The target is the VWFA domain of mouse von Willebrand factor A domain-containing protein 2.

Target sequence: DVLFLLDSSAGTTLGGFRRAKAFVKRFVQAVLREDSRARVGIASYGRNLMVAVPVGEYQHVPDLIRSLDSIPFSGGPTLTGSALLQVAEHGFGSASRTGQDRPRRVVVLLTESRSQDEVSGPAAHARARELLLLGVGSEILQAELVKITGSPKHVMVHTDPQDLFSQIPELQRRL

Starting minibinder: SLKENYKILENYAKGFLKAKPNVSLKKFEKYMKWQIKIFRSADPGLTAKIAKEFLKGLKEVYREFKKAQ

Structure prediction before any mutation:
Amino acid sequence: DVLFLLDSSAGTTLGGFRRAKAFVKRFVQAVLREDSRARVGIASYGRNLMVAVPVGEYQHVPDLIRSLDSIPFSGGPTLTGSALLQVAEHGFGSASRTGQDRPRRVVVLLTESRSQDEVSGPAAHARARELLLLGVGSEILQAELVKITGSPKHVMVHTDPQDLFSQIPELQRRL
Amino acid sequence: SLKENYKILENYAKGFLKAKPNVSLKKFEKYMKWQIKIFRSADPGLTAKIAKEFLKGLKEVYREFKKAQ
């Protein structure tokens, strides 16, 4: 189970949000096949978490892309800590409990702006709920993303926003 | 604000329908309830009574969308 969590705050700008959507689009096209068993979800956040594609709801790549393209840019504050709490409590839904061997839950955070709220507590809460947090963003966010993920090994940063897409093979290896 | 929250949810519902034009009302309502629950977790002023009014409005968005198809 993989949930893509996209920053839609004003601090990321519309251009940054569009690049994040393009990243996810290219990733799912490259990695998921029509017969894949991979379960993918897509959510955005700013002030509030907005789940556009619940995990496991769509397995067909064109449906995922159509849903992704429909996610509006919300603007507003960058509340990454609040989003992490909402993901931990609601992001994967209660219906994903099947048997004792639950699927590994991965959250891939894409952000280009510093959080305006505290992230350390909410991130620790999410990790305690056995969520694997991966961070993708600008290199200026590296320290914050390490706080969120709990490990520099789970952080992928870029210097130039256009270099975001070169991180797709790296993300694929880590999943 | 509650007015801002409803506007955000309304835009979400419209985008959801654009992406899934054949979704049933029952399934649409399930997703809207879930999204409202997420909003309530962050805003104690979004009471159950107000959430029901929000849901009524979002169901009207669905009906208007289906009329226009």

All structures and binding effects here were computed rather than measured, so they could be mistaken.

## Candidate 1: G15N+Q35L

G15N+Q35L was expected to weaken binding severely. In the starting binder, G15 on helix 1 grazed target S70, while Q35 on helix 2 hydrogen-bonded to the backbone of target L49 and V51 and lay against M50. Leucine's side chain cannot make those bonds, but the variant had no reliable pose and neither mutation could be blamed alone. The start remained the current lead.

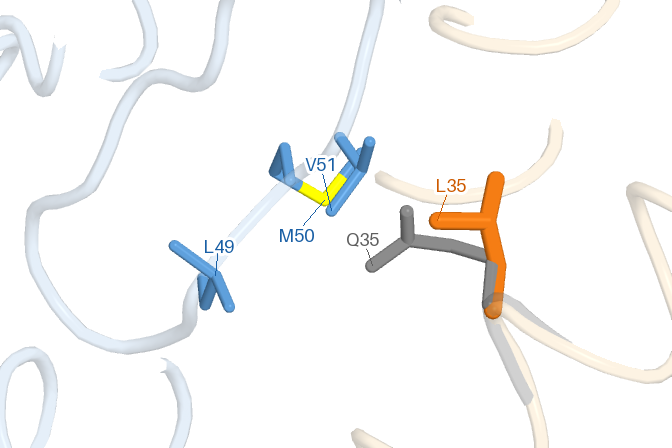
Q35L overlaid on the starting pose, with the old side chain gray, the new one orange and target L49, M50 and V51 blue. Dashes in these pictures mark polar contacts in a single prediction; the text counts only contacts that most of the models share.

## Candidate 2: I8D

Under I8D, predicted affinity moved sharply upward. I8 on helix 1 had rested on target M50, whereas the aspartate only brushed R47, M50 and S74. Nearby, binder E4 gained a salt bridge to target R47, and binder N5 a hydrogen bond to target N48. Binder K27 lost its salt bridge to target E57, and binder W34 its bond to the target's H90 backbone. An acid probably suited the area around R47 better than a hydrophobe. This became the current lead.

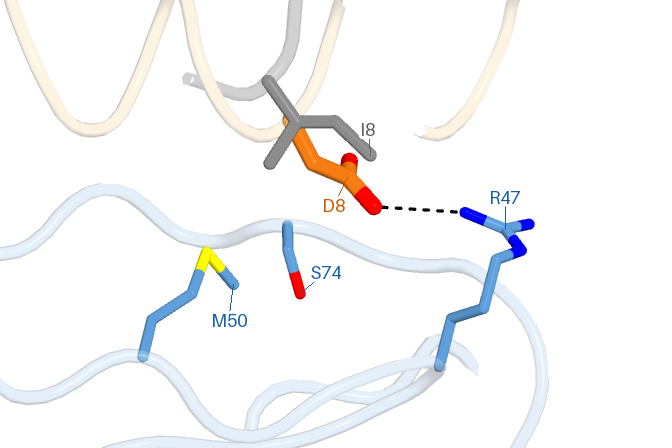
I8D beside target R47, M50 and S74.

## Candidate 3: G15K

G15K was flagged for a large predicted affinity loss. Where glycine had skimmed target S70, lysine reached P72. Binder K27 regained its salt bridge and K20 touched target Y58, but binder E4 stopped packing against target R47. A long side chain here may have nudged helix 1 out of place. The lead kept G15.

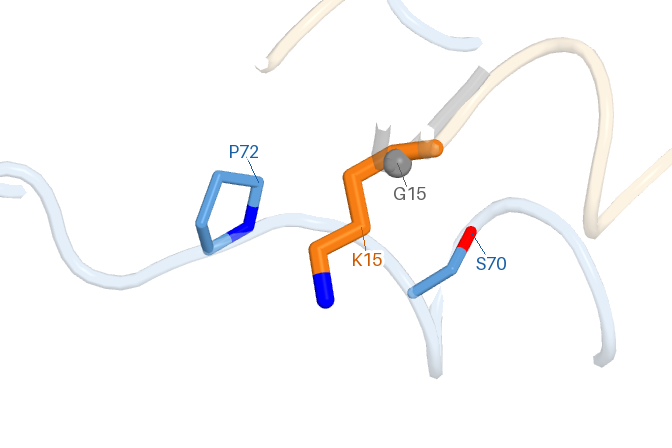
G15K with target S70 and P72.

## Candidate 4: E4K+S41T

Swapping in E4K+S41T gave a weaker predicted binder. E4K replaced the salt bridge to target R47 with a like charge that hardly touched it. On helix 2, S41 had made little contact, while threonine met target L85, Q86 and E89 and hydrogen-bonded to H90. Charge repulsion may have outweighed those additions, though the mutations were not separated. Neither was kept.

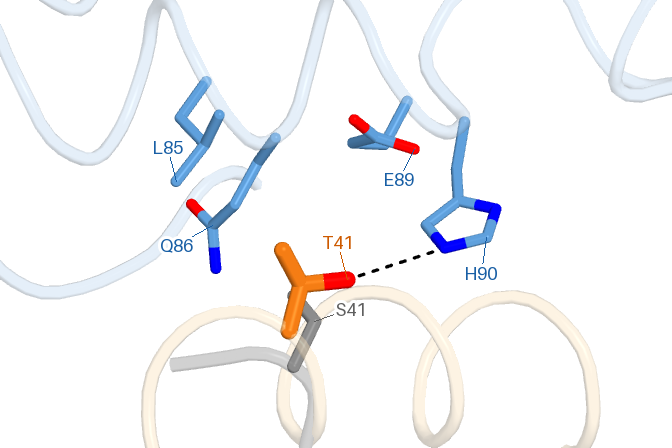
S41T among target L85, Q86, E89 and H90.

## Candidate 5: G15N

G15N alone was expected to weaken the current lead's binding. Like lysine, asparagine reached target P72 and cost binder E4 its packing against target R47. Binder N5 also lost its bond to target N48. Both replacements suggested that helix 1 sat best with no side chain here, and glycine stayed.

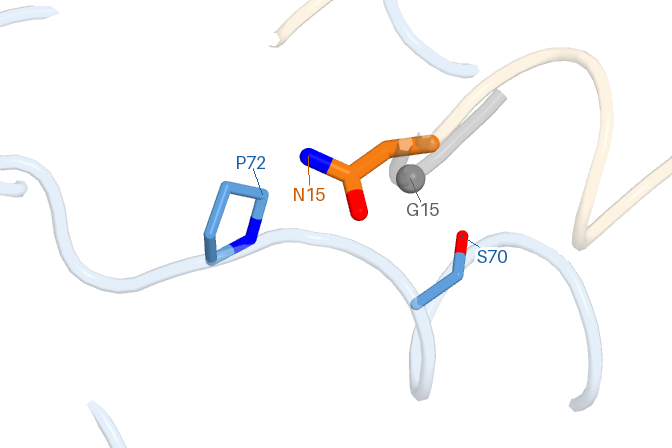
G15N near target S70 and P72.

## Candidate 6: G45K

Under G45K, computed affinity stayed about level. Neither residue made lasting contact with the target from this binder loop, which probably explained the indifference. The mutation was not carried forward.

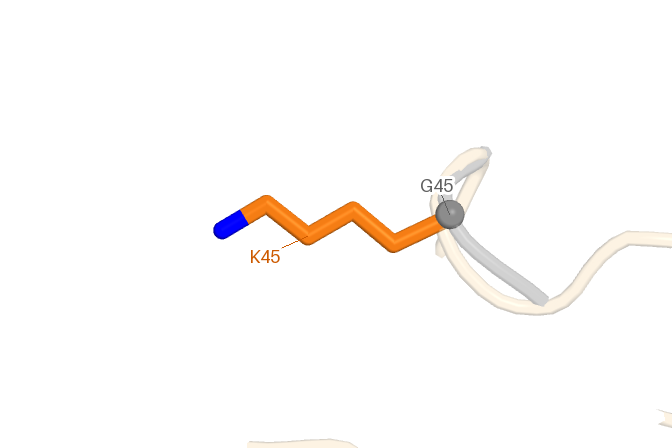
G45K, with no target residue close enough to draw.

## Candidate 7: D8S

The prediction for D8S flagged a possible affinity loss. Serine kept only a glancing contact with target M50, and binder E4 no longer packed against target R47. Since aspartate outranked both isoleucine and serine, its advantage probably came from charge rather than just being small and polar. D8 stayed.

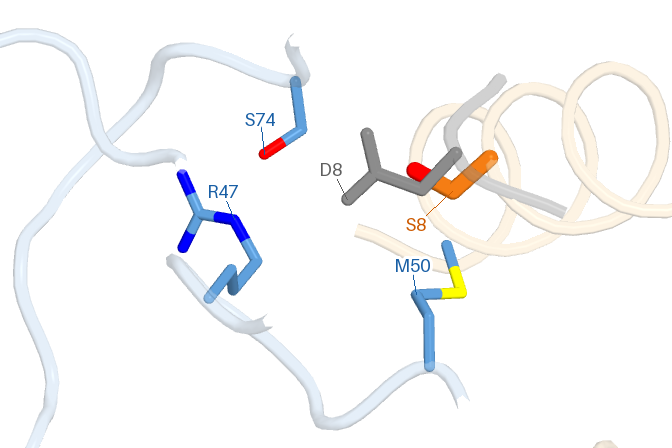
D8S alongside target R47, M50 and S74.

## Candidate 8: F39V

With F39V swapped in, the binder ended up stronger in the prediction. F39 on helix 2 had leaned on target N48 and M50. Valine kept only N48, and binder L9 took up contact with M50. The smaller side chain may have let the two helices settle more comfortably around that methionine. The current lead now carried I8D+F39V.

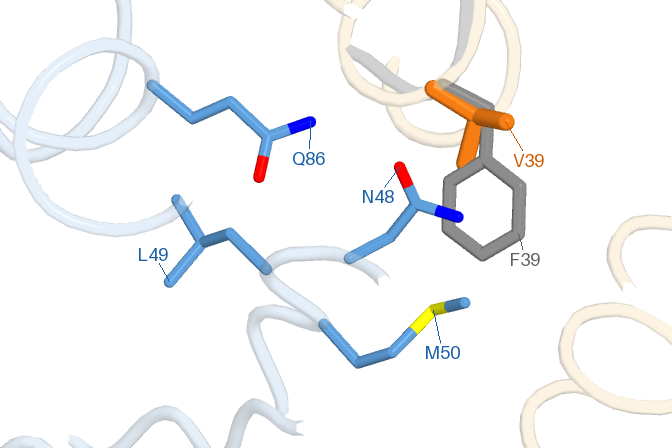
F39V with target N48, L49, M50 and Q86.

## Candidate 9: Q35Y

Q35Y was expected to weaken binding greatly. Tyrosine still bonded to the backbone of target V51, but gave up glutamine's bond to L49 and its contact with M50. Binder Y12 also came off target V51, and binder A19 off target S67. Glutamine's slim amide can both donate and accept hydrogen bonds, which probably suited this strand as neither tyrosine nor leucine could. Q35 was retained.

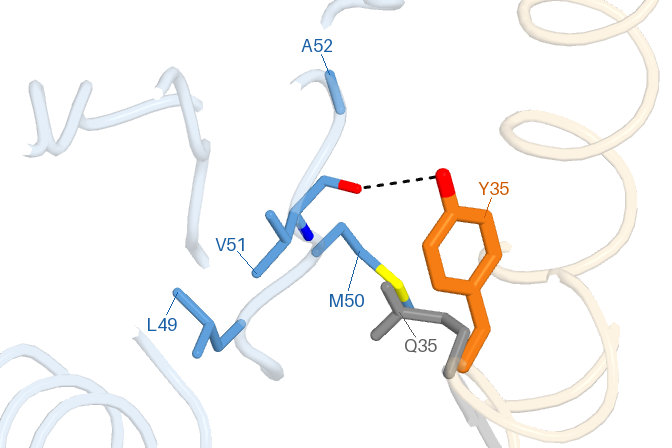
Q35Y against target L49, M50, V51 and A52.

## Candidate 10: K20F+W34L

Under K20F+W34L, modelled affinity moved downward. From the binder's loop, K20 had formed a salt bridge with target E57 and a hydrogen bond with Y58; phenylalanine offered only packing, against Y58 and S67. Binder W34 had covered target V51 and P54, whereas leucine found no steady partner. Either loss could have accounted for the drop, and the lead was unchanged.

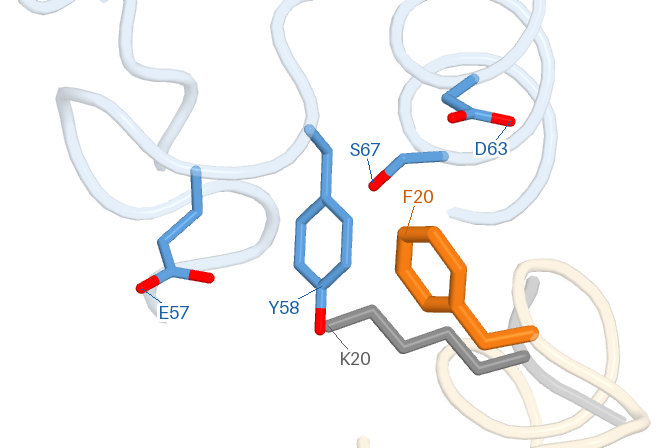
K20F near target E57, Y58, D63 and S67.

## Candidate 11: I38Y

I38Y drew a flag for a steep predicted loss of affinity. Tyrosine preserved isoleucine's contacts from helix 2 to target L49, Q86 and H90, and added V51 and a bond to the H90 backbone. Binder S41 gained a bond to target Q86 too. These contacts did not explain the result, though the bulky ring may have strained the fit. I38 stayed.

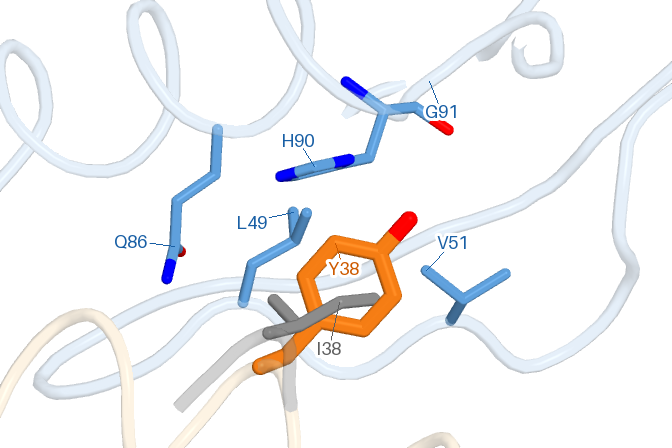
I38Y among target L49, V51, Q86, H90 and G91.

## Candidate 12: V39S

Putting in V39S left a binder predicted to be weaker. Valine had sat against target N48, while serine only skimmed N48, M50 and Q86. With valine ahead of both phenylalanine and serine, the position seemed to prefer modest hydrophobic bulk. The lead kept V39.

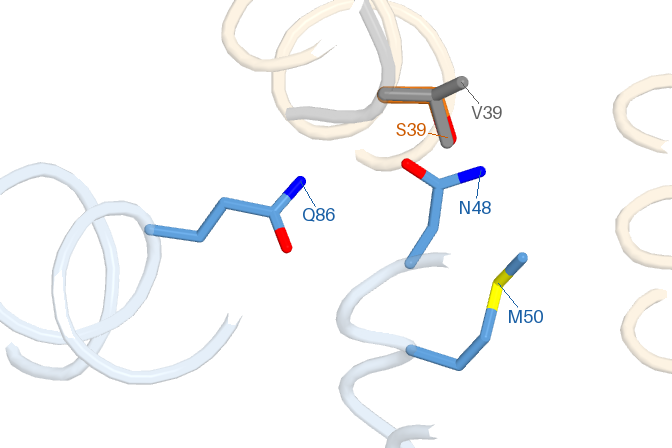
V39S beside target N48, M50 and Q86.

## Candidate 13: E4N+Y31R

E4N+Y31R was expected to improve binding. Binder N4 still touched target R47, without the salt bridge. On helix 2, arginine kept tyrosine's contact with target P54, turned its hydrogen bond with E57 into a salt bridge and added a bond to the A52 backbone. Binder D8 also replaced L9 against target M50. Arginine looked the likelier contributor, but neither mutation was tested alone. Both joined the current lead.

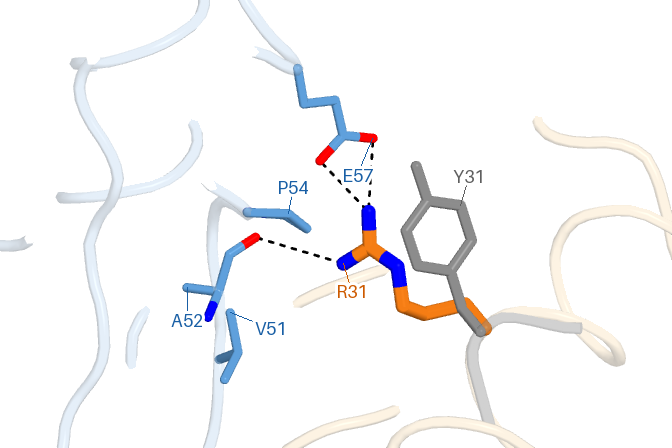
Y31R with target V51, A52, P54 and E57.

## Candidate 14: I38T

Under I38T, predicted affinity fell. Threonine touched the same target residues, L49, Q86 and H90, but binder R31 lost its bond to target A52. Taken with I38Y, this suggested a site suited to a medium aliphatic side chain, with threonine too small or polar. Isoleucine was retained.

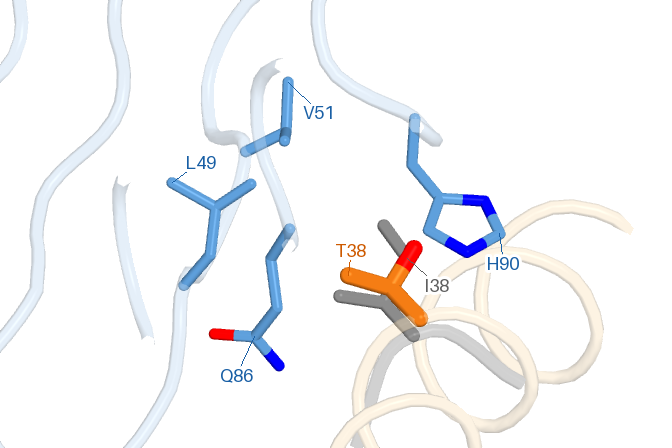
I38T near target L49, V51, Q86 and H90.

## Candidate 15: Y12I

Y12I was flagged for a possible drop in computed affinity. Y12 on helix 1 had lain across target M50 and V51 and hydrogen-bonded to the V51 backbone. Isoleucine touched target M50 and P72 but lost both interactions with V51, probably for lack of tyrosine's reach and hydroxyl. Y12 stayed.

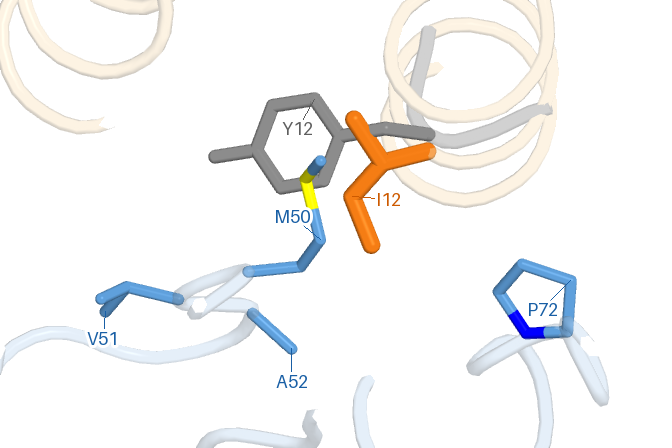
Y12I alongside target M50, V51, A52 and P72.

## Candidate 16: A19L

Swapping in A19L produced a weaker binder in the prediction. Leucine kept alanine's contacts with R66 and S67 on a target helix and added Y58, yet binder R31 lost its bond to target A52. Extra bulk at the end of helix 1 may have shifted the binder. The mutation was dropped.

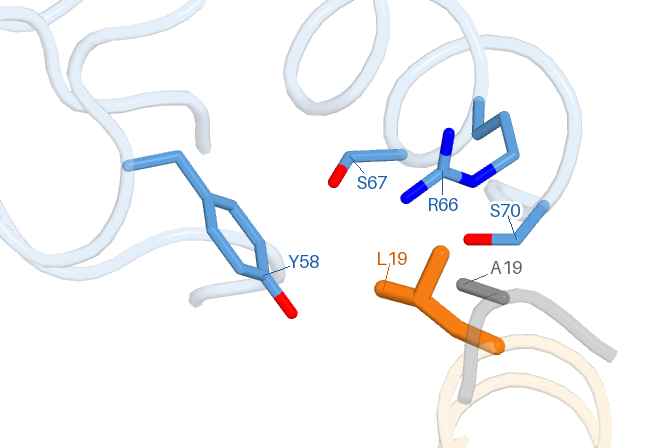
A19L with target Y58, R66, S67 and S70.

## The top-ranked design

Candidate 13, carrying E4N+I8D+Y31R+F39V, ranked best overall. Its interface was confidently modelled, and it was predicted to bind far better than the start.

Final sequence: SLKNNYKDLENYAKGFLKAKPNVSLKKFEKRMKWQIKIVRSADPGLTAKIAKEFLKGLKEVYREFKKAQ

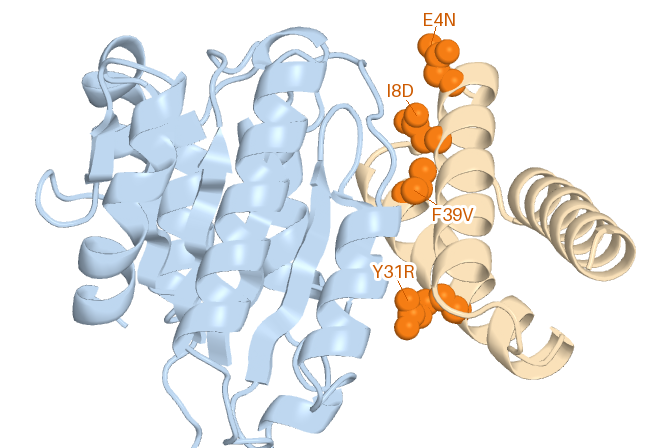
The final complex, with the target pale blue, the binder pale orange and side chains that differ from the start as orange spheres.

## What this target wants

The predictions favored a binder that hydrogen-bonded to the backbone of the target's L49–A52 strand, here through Y12, Q35 and R31. Around that core they favored hydrophobes of fitting size: isoleucine at binder position 38 against target L49, Q86 and H90, and valine at 39 against target N48. Complementary charge flanked these, with binder D8 facing target R47 and binder K20 and R31 facing target E57. Support for K20 and R31, and for binder W34 over target V51 and P54, came only from paired mutations.

The predictions argued against enlarging binder G15 or A19, placing aromatics at 35, 38 or 39, using small polar residues at 38 or 39, and possibly putting a positive charge near target R47. Extra contacts alone did not ensure better predicted binding.